# Mutating a minibinder against a 2-oxoacid dehydrogenase acyltransferase domain

The target was a bacterial 2-oxoacid dehydrogenase acyltransferase catalytic domain-containing protein.

Target sequence: MSFNDLVIKACALALRRHQAVNAWWMDDHIRYHGDVHVGMAVAVEDGLITPVIRFADHKGLAVISAEAKALADKARARKLTPEEYTGATFSVSNLGMLDIDEFTAVINPPETAILAVGRIVAKPVVLGGQVVPRRMMRVTMSCDHRAIDGATGARFLQTVKMMLENPLAMLL

Starting binder: MIFLDDDGFLNGEIEIAIDGDDIIIRPENGAKYIVRLDDGLLYVYEEDDDDRYLYIYDDDMNLLEIRR

The two are predicted to dock like this:
């Protein structure tokens, strides 16, 4: 199990609580989804492909971890079917394996948001008046502001952060 | 904390470490957690001051046991 599996689950649960983010921009209307399907971007030799973990909000971490591994392996072998990489309602892009500390990800239309996940890196932080090293991970959210206003995006990201920092809340 | 960067993107930072199969979570305020998946069981260790609990979940996220 990787930390990315926890991120996928936290996003899936946050999408249930903040359904305005779980949406497609359809040019003349917004389509809100009741089902939560999280795309997981995978770097392949000639670009990115985004296999989908369907109903991610209903799957346990063991199931998500197994599906994420299987889909990533199929993506790298160029064996994904179109059904396996279409239909996400939200996406996560993790470039930590490429030593990227932080980045902004491009939204995959018709989805309205994407979460970029950087690597875990030691950073100097100030705690109790002292500079100490802490291992920190940066997440950056891209939002389509035609569908998602800043307050909505902020509340969604606050929920994701709370769940990752309190994993028992994620397991209820 | 959550913040807007100079380009207007929402950002968050999370204190997280990986030690082998253990995912270690140490928020500035709150309990320390260690999360591990082993043989289909999810182990969540929680430490808050001297209080320590181990939560064990199955692969459907049903709570099976709490140990002190």
């Amino acid at each position: 199990m990787s930390f990315n599996d926890l991120v996928i689950k936290a996003c899936a649960l946050a999408l249930r609580r903040h359904q305005a983010v779980n949406a497609w921009w359809m040019d003349d209307h917004i389509r809100y989804h009741g089902d939560v399907h999280v795309g997981m971007a995978v770097a392949v030799e000639d670009g990115l492909i985004t296999p989908v973990i369907r109903f991610a909000d209903h799957k346990g971490l063991a199931v998500i971890s197994a599906e994420a591994k299987a889909l990533a392996d199929k993506a790298r072998a160029r064996k994904l079917t179109p059904e396996e990489y279409t239909g996400a309602t939200f996406s996560v892009s993790n470039l930590g394996m490429l030593d990227i500390d932080e980045f902004t990800a491009v939204i995959n239309p018709p989805e309205t948001a994407i979460l970029a996940v950087g690597r875990i890196v030691a950073k100097p932080v100030v705690l109790g008046g002292q500079v100490v090293p802490r291992r920190m991970m940066r997440v950056t959210m891209s939002c389509d502001h035609r569908a998602i206003d800043g307050a909505t995006g902020a509340r969604f990201l606050q929920t994701v952060k709370m769940m990752l920092e309190n994993p028992l809340a994620m397991l209820l | 904390m959550i913040f807007l960067d100079d380009d207007g993107f929402l950002n968050g930072e999370i204190e997280i470490a990986i030690d082998g199969d253990d995912i270690i979570i140490r928020p500035e305020n709150g309990a320390k957690y260690i999360v591990r998946l082993d043989d289909g069981l999810l182990y969540v260790y929680e430490e808050d001051d001297d209080d320590r609990y181990l939560y064990i979940y199955d692969d459907d996220m049903n709570l099976l046991e709490i140990r002190r």

All structures and binding effects described here were computed, not measured.

Mutant 1. N11K+I14K+D59M was predicted to impair binding severely relative to the starting binder, the first baseline. No reliable complex emerged. On binder strand 2, N11 had hydrogen-bonded to target T140 beside R138, and I14 had rested against target L164. Loop residue D59 was peripheral. Lysines near an arginine and a leucine were plausibly unfavorable, but no mutation was isolated.

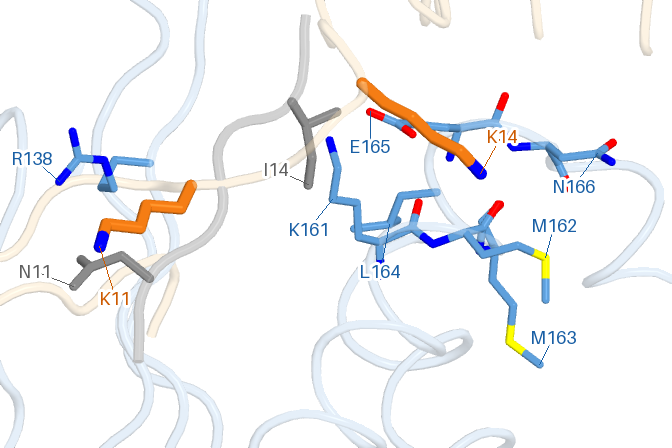
I14K and N11K, overlaid on the earlier pose near target R138, K161 and L164, with old side chains gray, new ones orange and target residues blue. Dashes in these pictures mark polar contacts in a single prediction; some don't hold up in repeat predictions, and the text doesn't count them.

Mutant 2. L10H+L37R+Y57F scored far below the baseline. Its placement on the target was uncertain. Binder L10 had touched target G153 and A154, L37 had met target M1 and A62, and Y57 had met target L168 and L171. Polar replacements for the leucines may have spoiled these nonpolar contacts, although the effects could not be separated.

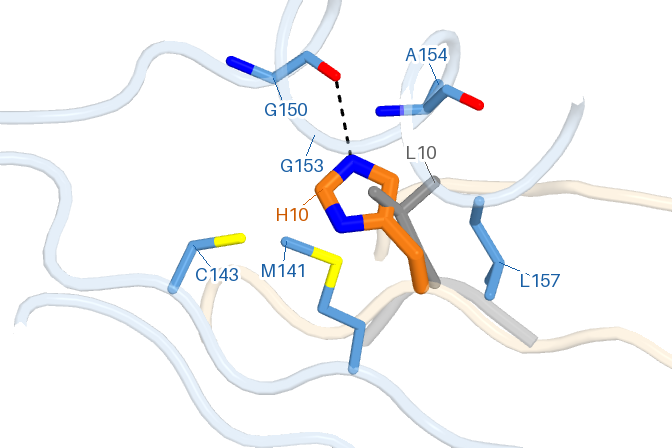
L10H near target M141, G153 and A154.

Mutant 3. I18V left predicted binding essentially unchanged and was not kept. At the end of binder strand 2, isoleucine had leaned on target I120, whereas the shorter valine only grazed target I120 and F3. Elsewhere, binder I16 lost contact with target F3, and binder Y33 lost its hydrogen bond to target N166. Slight trimming here appeared tolerable.

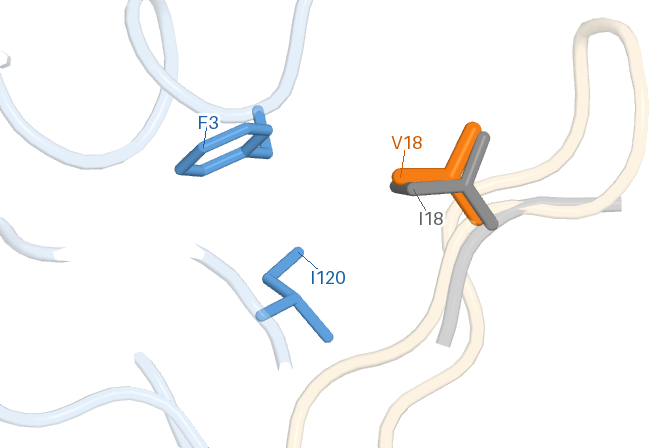
I18V beside target F3 and I120.

Mutant 4. For I23K+L42E+M61F, the predicted effect was strongly negative. The model could not place the binder with confidence. Binder I23, on strand 3, had covered target F3 and L6, while L42, on strand 5, had met target M1, L61 and L171. Binder loop residue M61 had touched target K9, G60 and L171. Burying charges among hydrophobic groups is costly, which offered a likely but untested explanation.

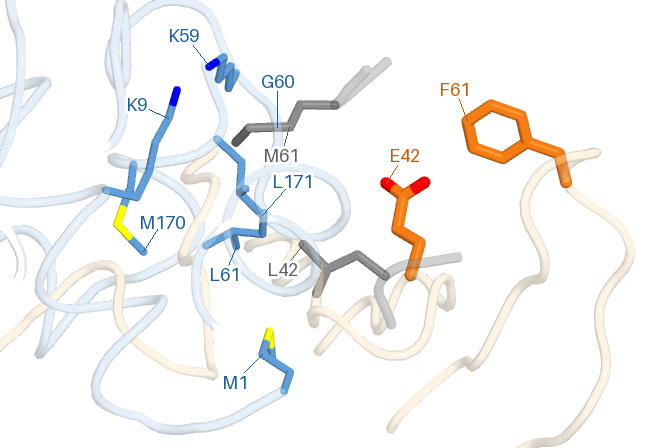
M61F and L42E, overlaid on the earlier pose near target M1, K9, L61 and L171.

Mutant 5. E13I was predicted to weaken binding greatly. The glutamate on binder strand 2 had formed salt bridges with target K123 and R138. Isoleucine kept the backbone hydrogen bond to target K161, still touched R138 and added contact with target M136, but could not pair with a charge. This basic patch therefore seemed to need an acidic partner.

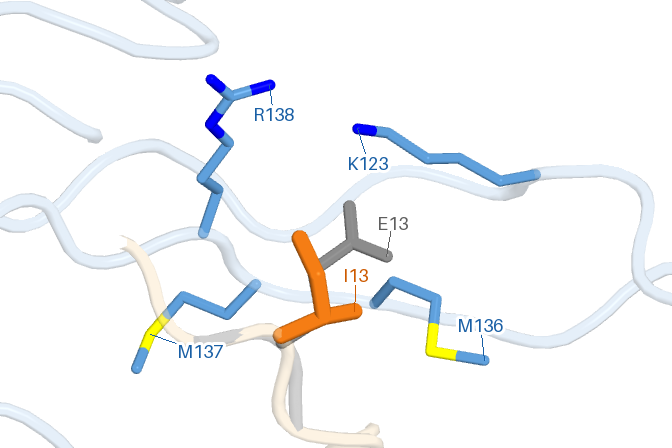
E13I among target K123, M136 and R138.

Mutant 6. I14A was predicted to diminish binding sharply. The binder's backbone hydrogen bond to target M137 survived, but alanine no longer reached target L164. Strand pairing alone was apparently insufficient, with a larger hydrophobic side chain needed to fill the neighboring space.

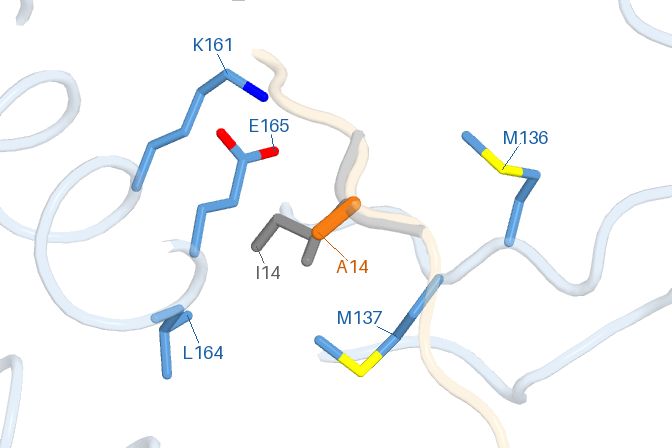
I14A near target M137 and L164.

Mutant 7. I2E+Y33I+Y55L fell well below the baseline in predicted binding. No dependable binding arrangement was found. Binder I2 had lain against target L157, Q158 and K161. Binder Y33 had hydrogen-bonded to target N166 and covered P167 and L168, and binder Y55 had also touched L168. Either the new charge or the loss of the broad aromatic rings could have been responsible.

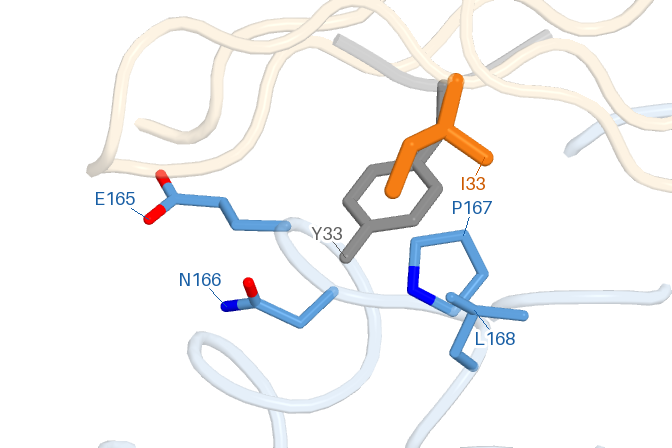
Y33I near target N166, P167 and L168.

Mutant 8. Y33L+L42V+M61N was predicted to impair binding heavily. The new contacts could not be read with confidence. Leucine removed the hydroxyl that binder Y33 had offered target N166, and binder positions 42 and 61, both adjoining target L171, became smaller. Looser packing was a possible cause, though no single change could be blamed.

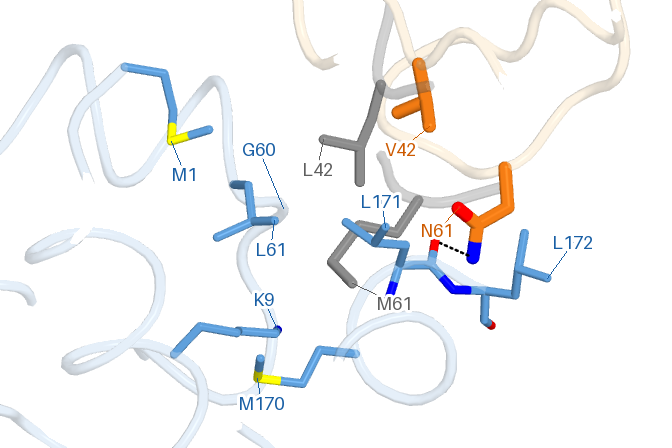
M61N and L42V near target M1, K9, L61 and L171.

Mutant 9. Y33W+L37Q+M61F had a large negative predicted effect. The complex was again unresolved. Tryptophan enlarged the binder's ring beside target N166 and P167, glutamine put a polar group where leucine had met target M1 and A62, and phenylalanine replaced a flexible methionine near target K9. Crowding or lost hydrophobic contact may have contributed.

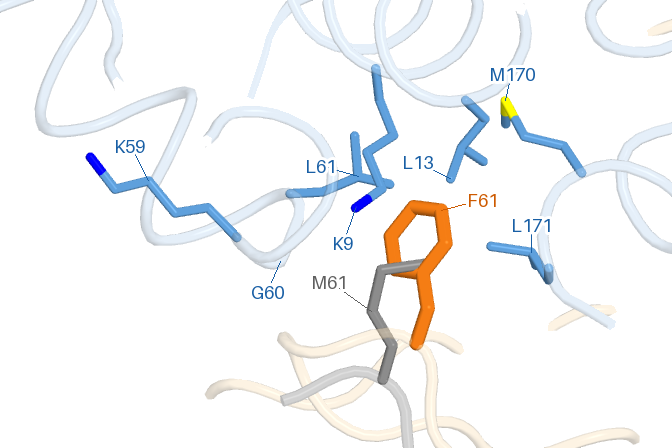
M61F near target K9, G60 and L171.

Mutant 10. L10M scored below the baseline. Methionine preserved the binder's backbone hydrogen bond to target M141 and the contact with target A154, but traded target G153 for L157. Binder M61 also shifted from target L171 toward K59. Branched leucine probably fitted this helix surface better than the flexible methionine did.

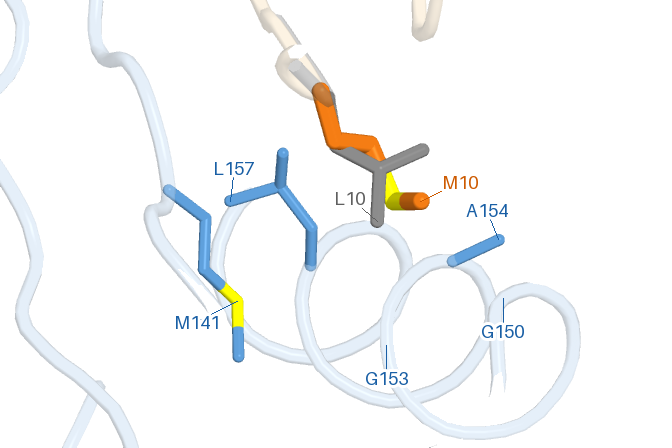
L10M beside target M141, G153, A154 and L157.

Mutant 11. F3W+A17E+Y57F was predicted to improve binding and became the baseline. Binder W3 kept the contact with target R138, offering a larger ring to the arginine. Binder E17 still touched target R135, with complementary charge but no modelled salt bridge. On strand 6, F57 retained target L168 and L171 and added L172. Elsewhere, binder F9 gained target T140 and binder E46 gained target L168, while the Y33 hydrogen bond to target N166 disappeared. Credit belonged to the combination, particularly as Y57F had also appeared in mutant 2.

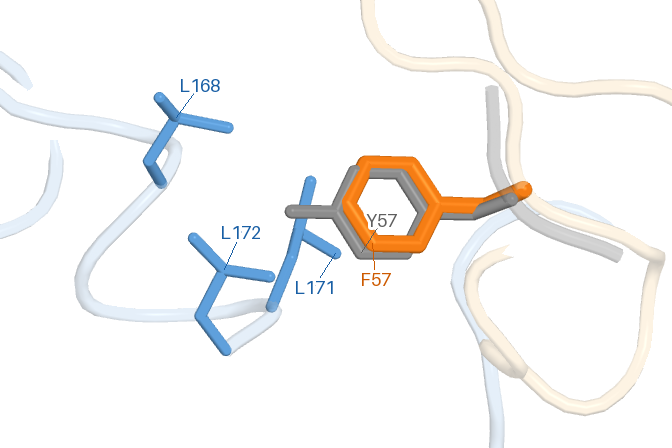
Y57F beside target L168, L171 and L172.

Mutant 12. F9D made no appreciable difference to predicted binding, so F9 stayed. The ring on binder strand 2 had lain across target T104, T140 and S142. Aspartate still touched T140 and S142 and hydrogen-bonded to T104 and S142. These hydroxyl-bearing residues seemingly accepted polar bonding in exchange for aromatic contact.

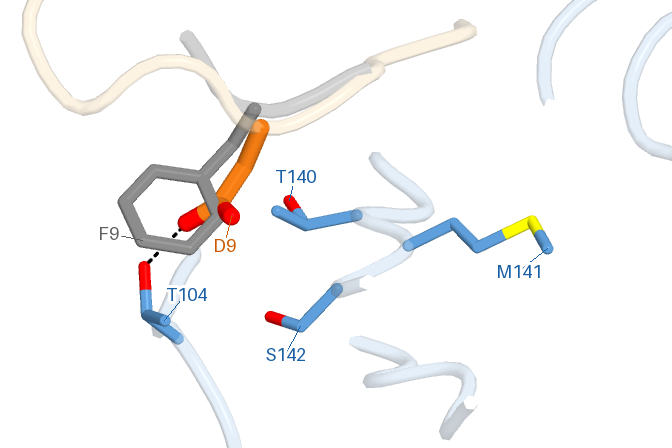
F9D beside target T104, T140 and S142.

Mutant 13. M61D was predicted to strengthen binding and was carried forward. Binder methionine had simply rested against target K9, G60 and L171. Aspartate kept the G60 and L171 contacts, formed a salt bridge with K9 and hydrogen-bonded to the backbone of target L61. Binder Y33 also regained its bond to target N166. A short acidic side chain probably suited this site because it could satisfy both the lysine and the backbone.

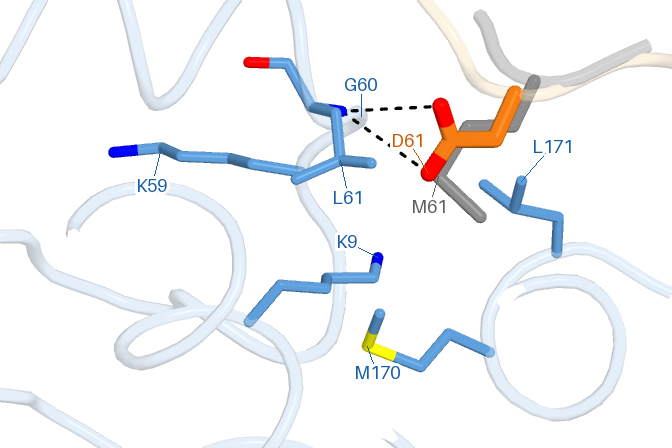
M61D near target K9, G60, L61 and L171.

Mutant 14. M1N+G12A+P27R scored about level with the new baseline and was set aside. Binder residue 1 remained at the fringe of target K161, and binder residue 27 still touched target E165, without a salt bridge. Binder A12 kept the backbone bond to target V139 and added contact with target L157 and K161, while binder I14 reached E165. The extra contacts brought no net predicted gain.

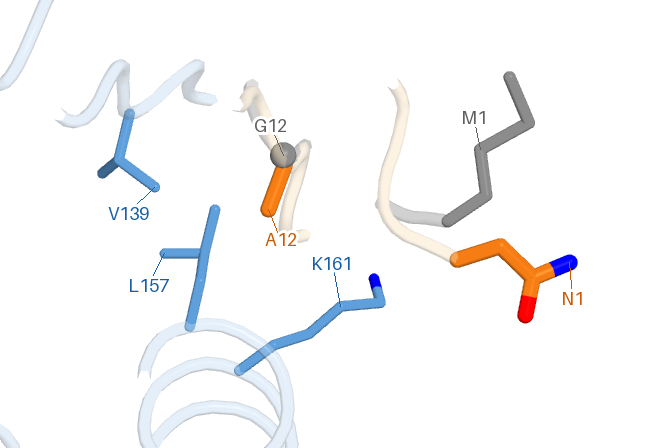
G12A and M1N near target V139, L157 and K161.

Mutant 15. With D60N, the predicted effect was neutral, and the baseline stood. Aspartate in the binder loop had only brushed target G60, and asparagine brushed target G60 and V63. Unlike its neighbor D61, this residue had no charged partner, which may explain why its charge mattered little.

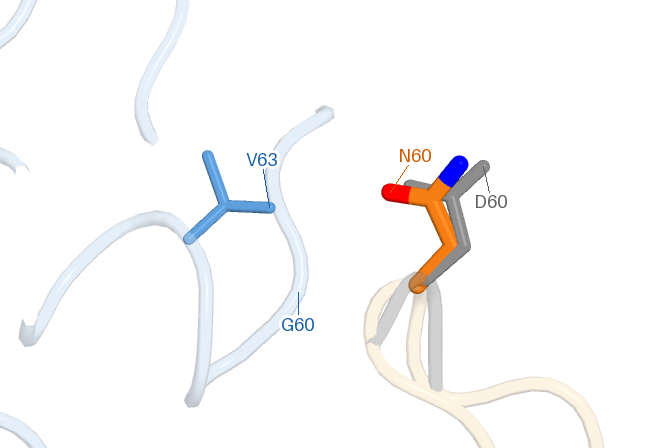
D60N near target G60 and V63.

Mutant 16. I14M+F57Y+D61F was predicted to diminish binding and was discarded. Binder M14 kept target M137 and L164 and also reached target V139, K161 and E165. However, neighboring binder residues N11 and E13 lost close packing with target R138, and E13 lost its backbone bond to K161. Binder Y57 no longer touched target L172, and F61 gave up the salt bridge to target K9 and the bond to target L61. Those losses may have outweighed the wider methionine contact, but the mutations were not separated.

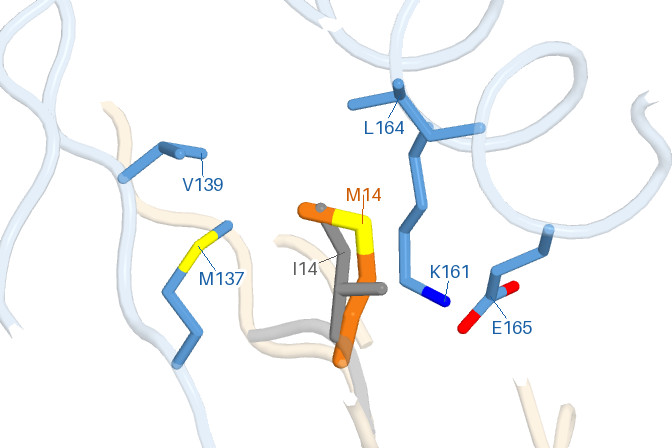
I14M among target M137, V139, K161, L164 and E165.

The best design was mutant 13, carrying F3W+A17E+Y57F+M61D. It scored above the starting binder, and its modelled interface was confident.

Final binder: MIWLDDDGFLNGEIEIEIDGDDIIIRPENGAKYIVRLDDGLLYVYEEDDDDRYLYIFDDDDNLLEIRR

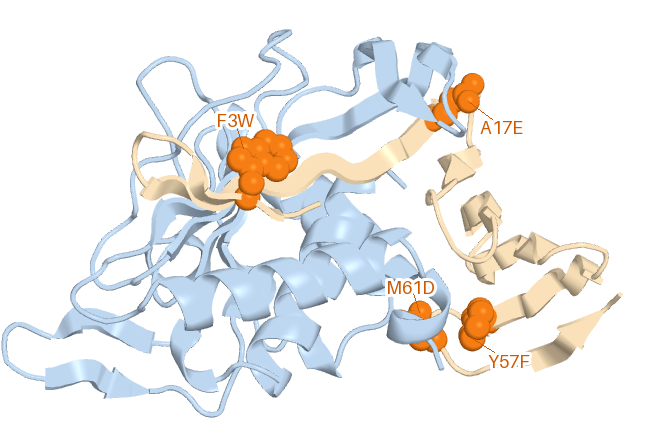
The whole final complex, with the target pale blue, the binder pale orange and side chains that differ from the start as orange spheres.

The predictions favored a binder whose strand 2 paired with target residues 135 to 141 through the backbones of L10, G12, I14 and I16. Along that binder strand, they preferred leucine at 10 against target G153 and A154, an acid at 13 for target K123 and R138, and a sizeable hydrophobic residue such as isoleucine at 14 for target L164.

Beyond that strand, they favored aspartate at binder position 61 facing target K9 and, as a group, W3, E17 and F57. Hydrophobic or aromatic residues at binder positions 2, 23, 33, 37, 42 and 55 seemed worth keeping, although that evidence came only from combined mutations. Binder positions 9, 18 and 60 tolerated the replacements tried.

The predictions argued against removing the charge at binder position 13, shrinking 14 or putting methionine at 10. Less directly, they discouraged placing charges against the target's nonpolar patches.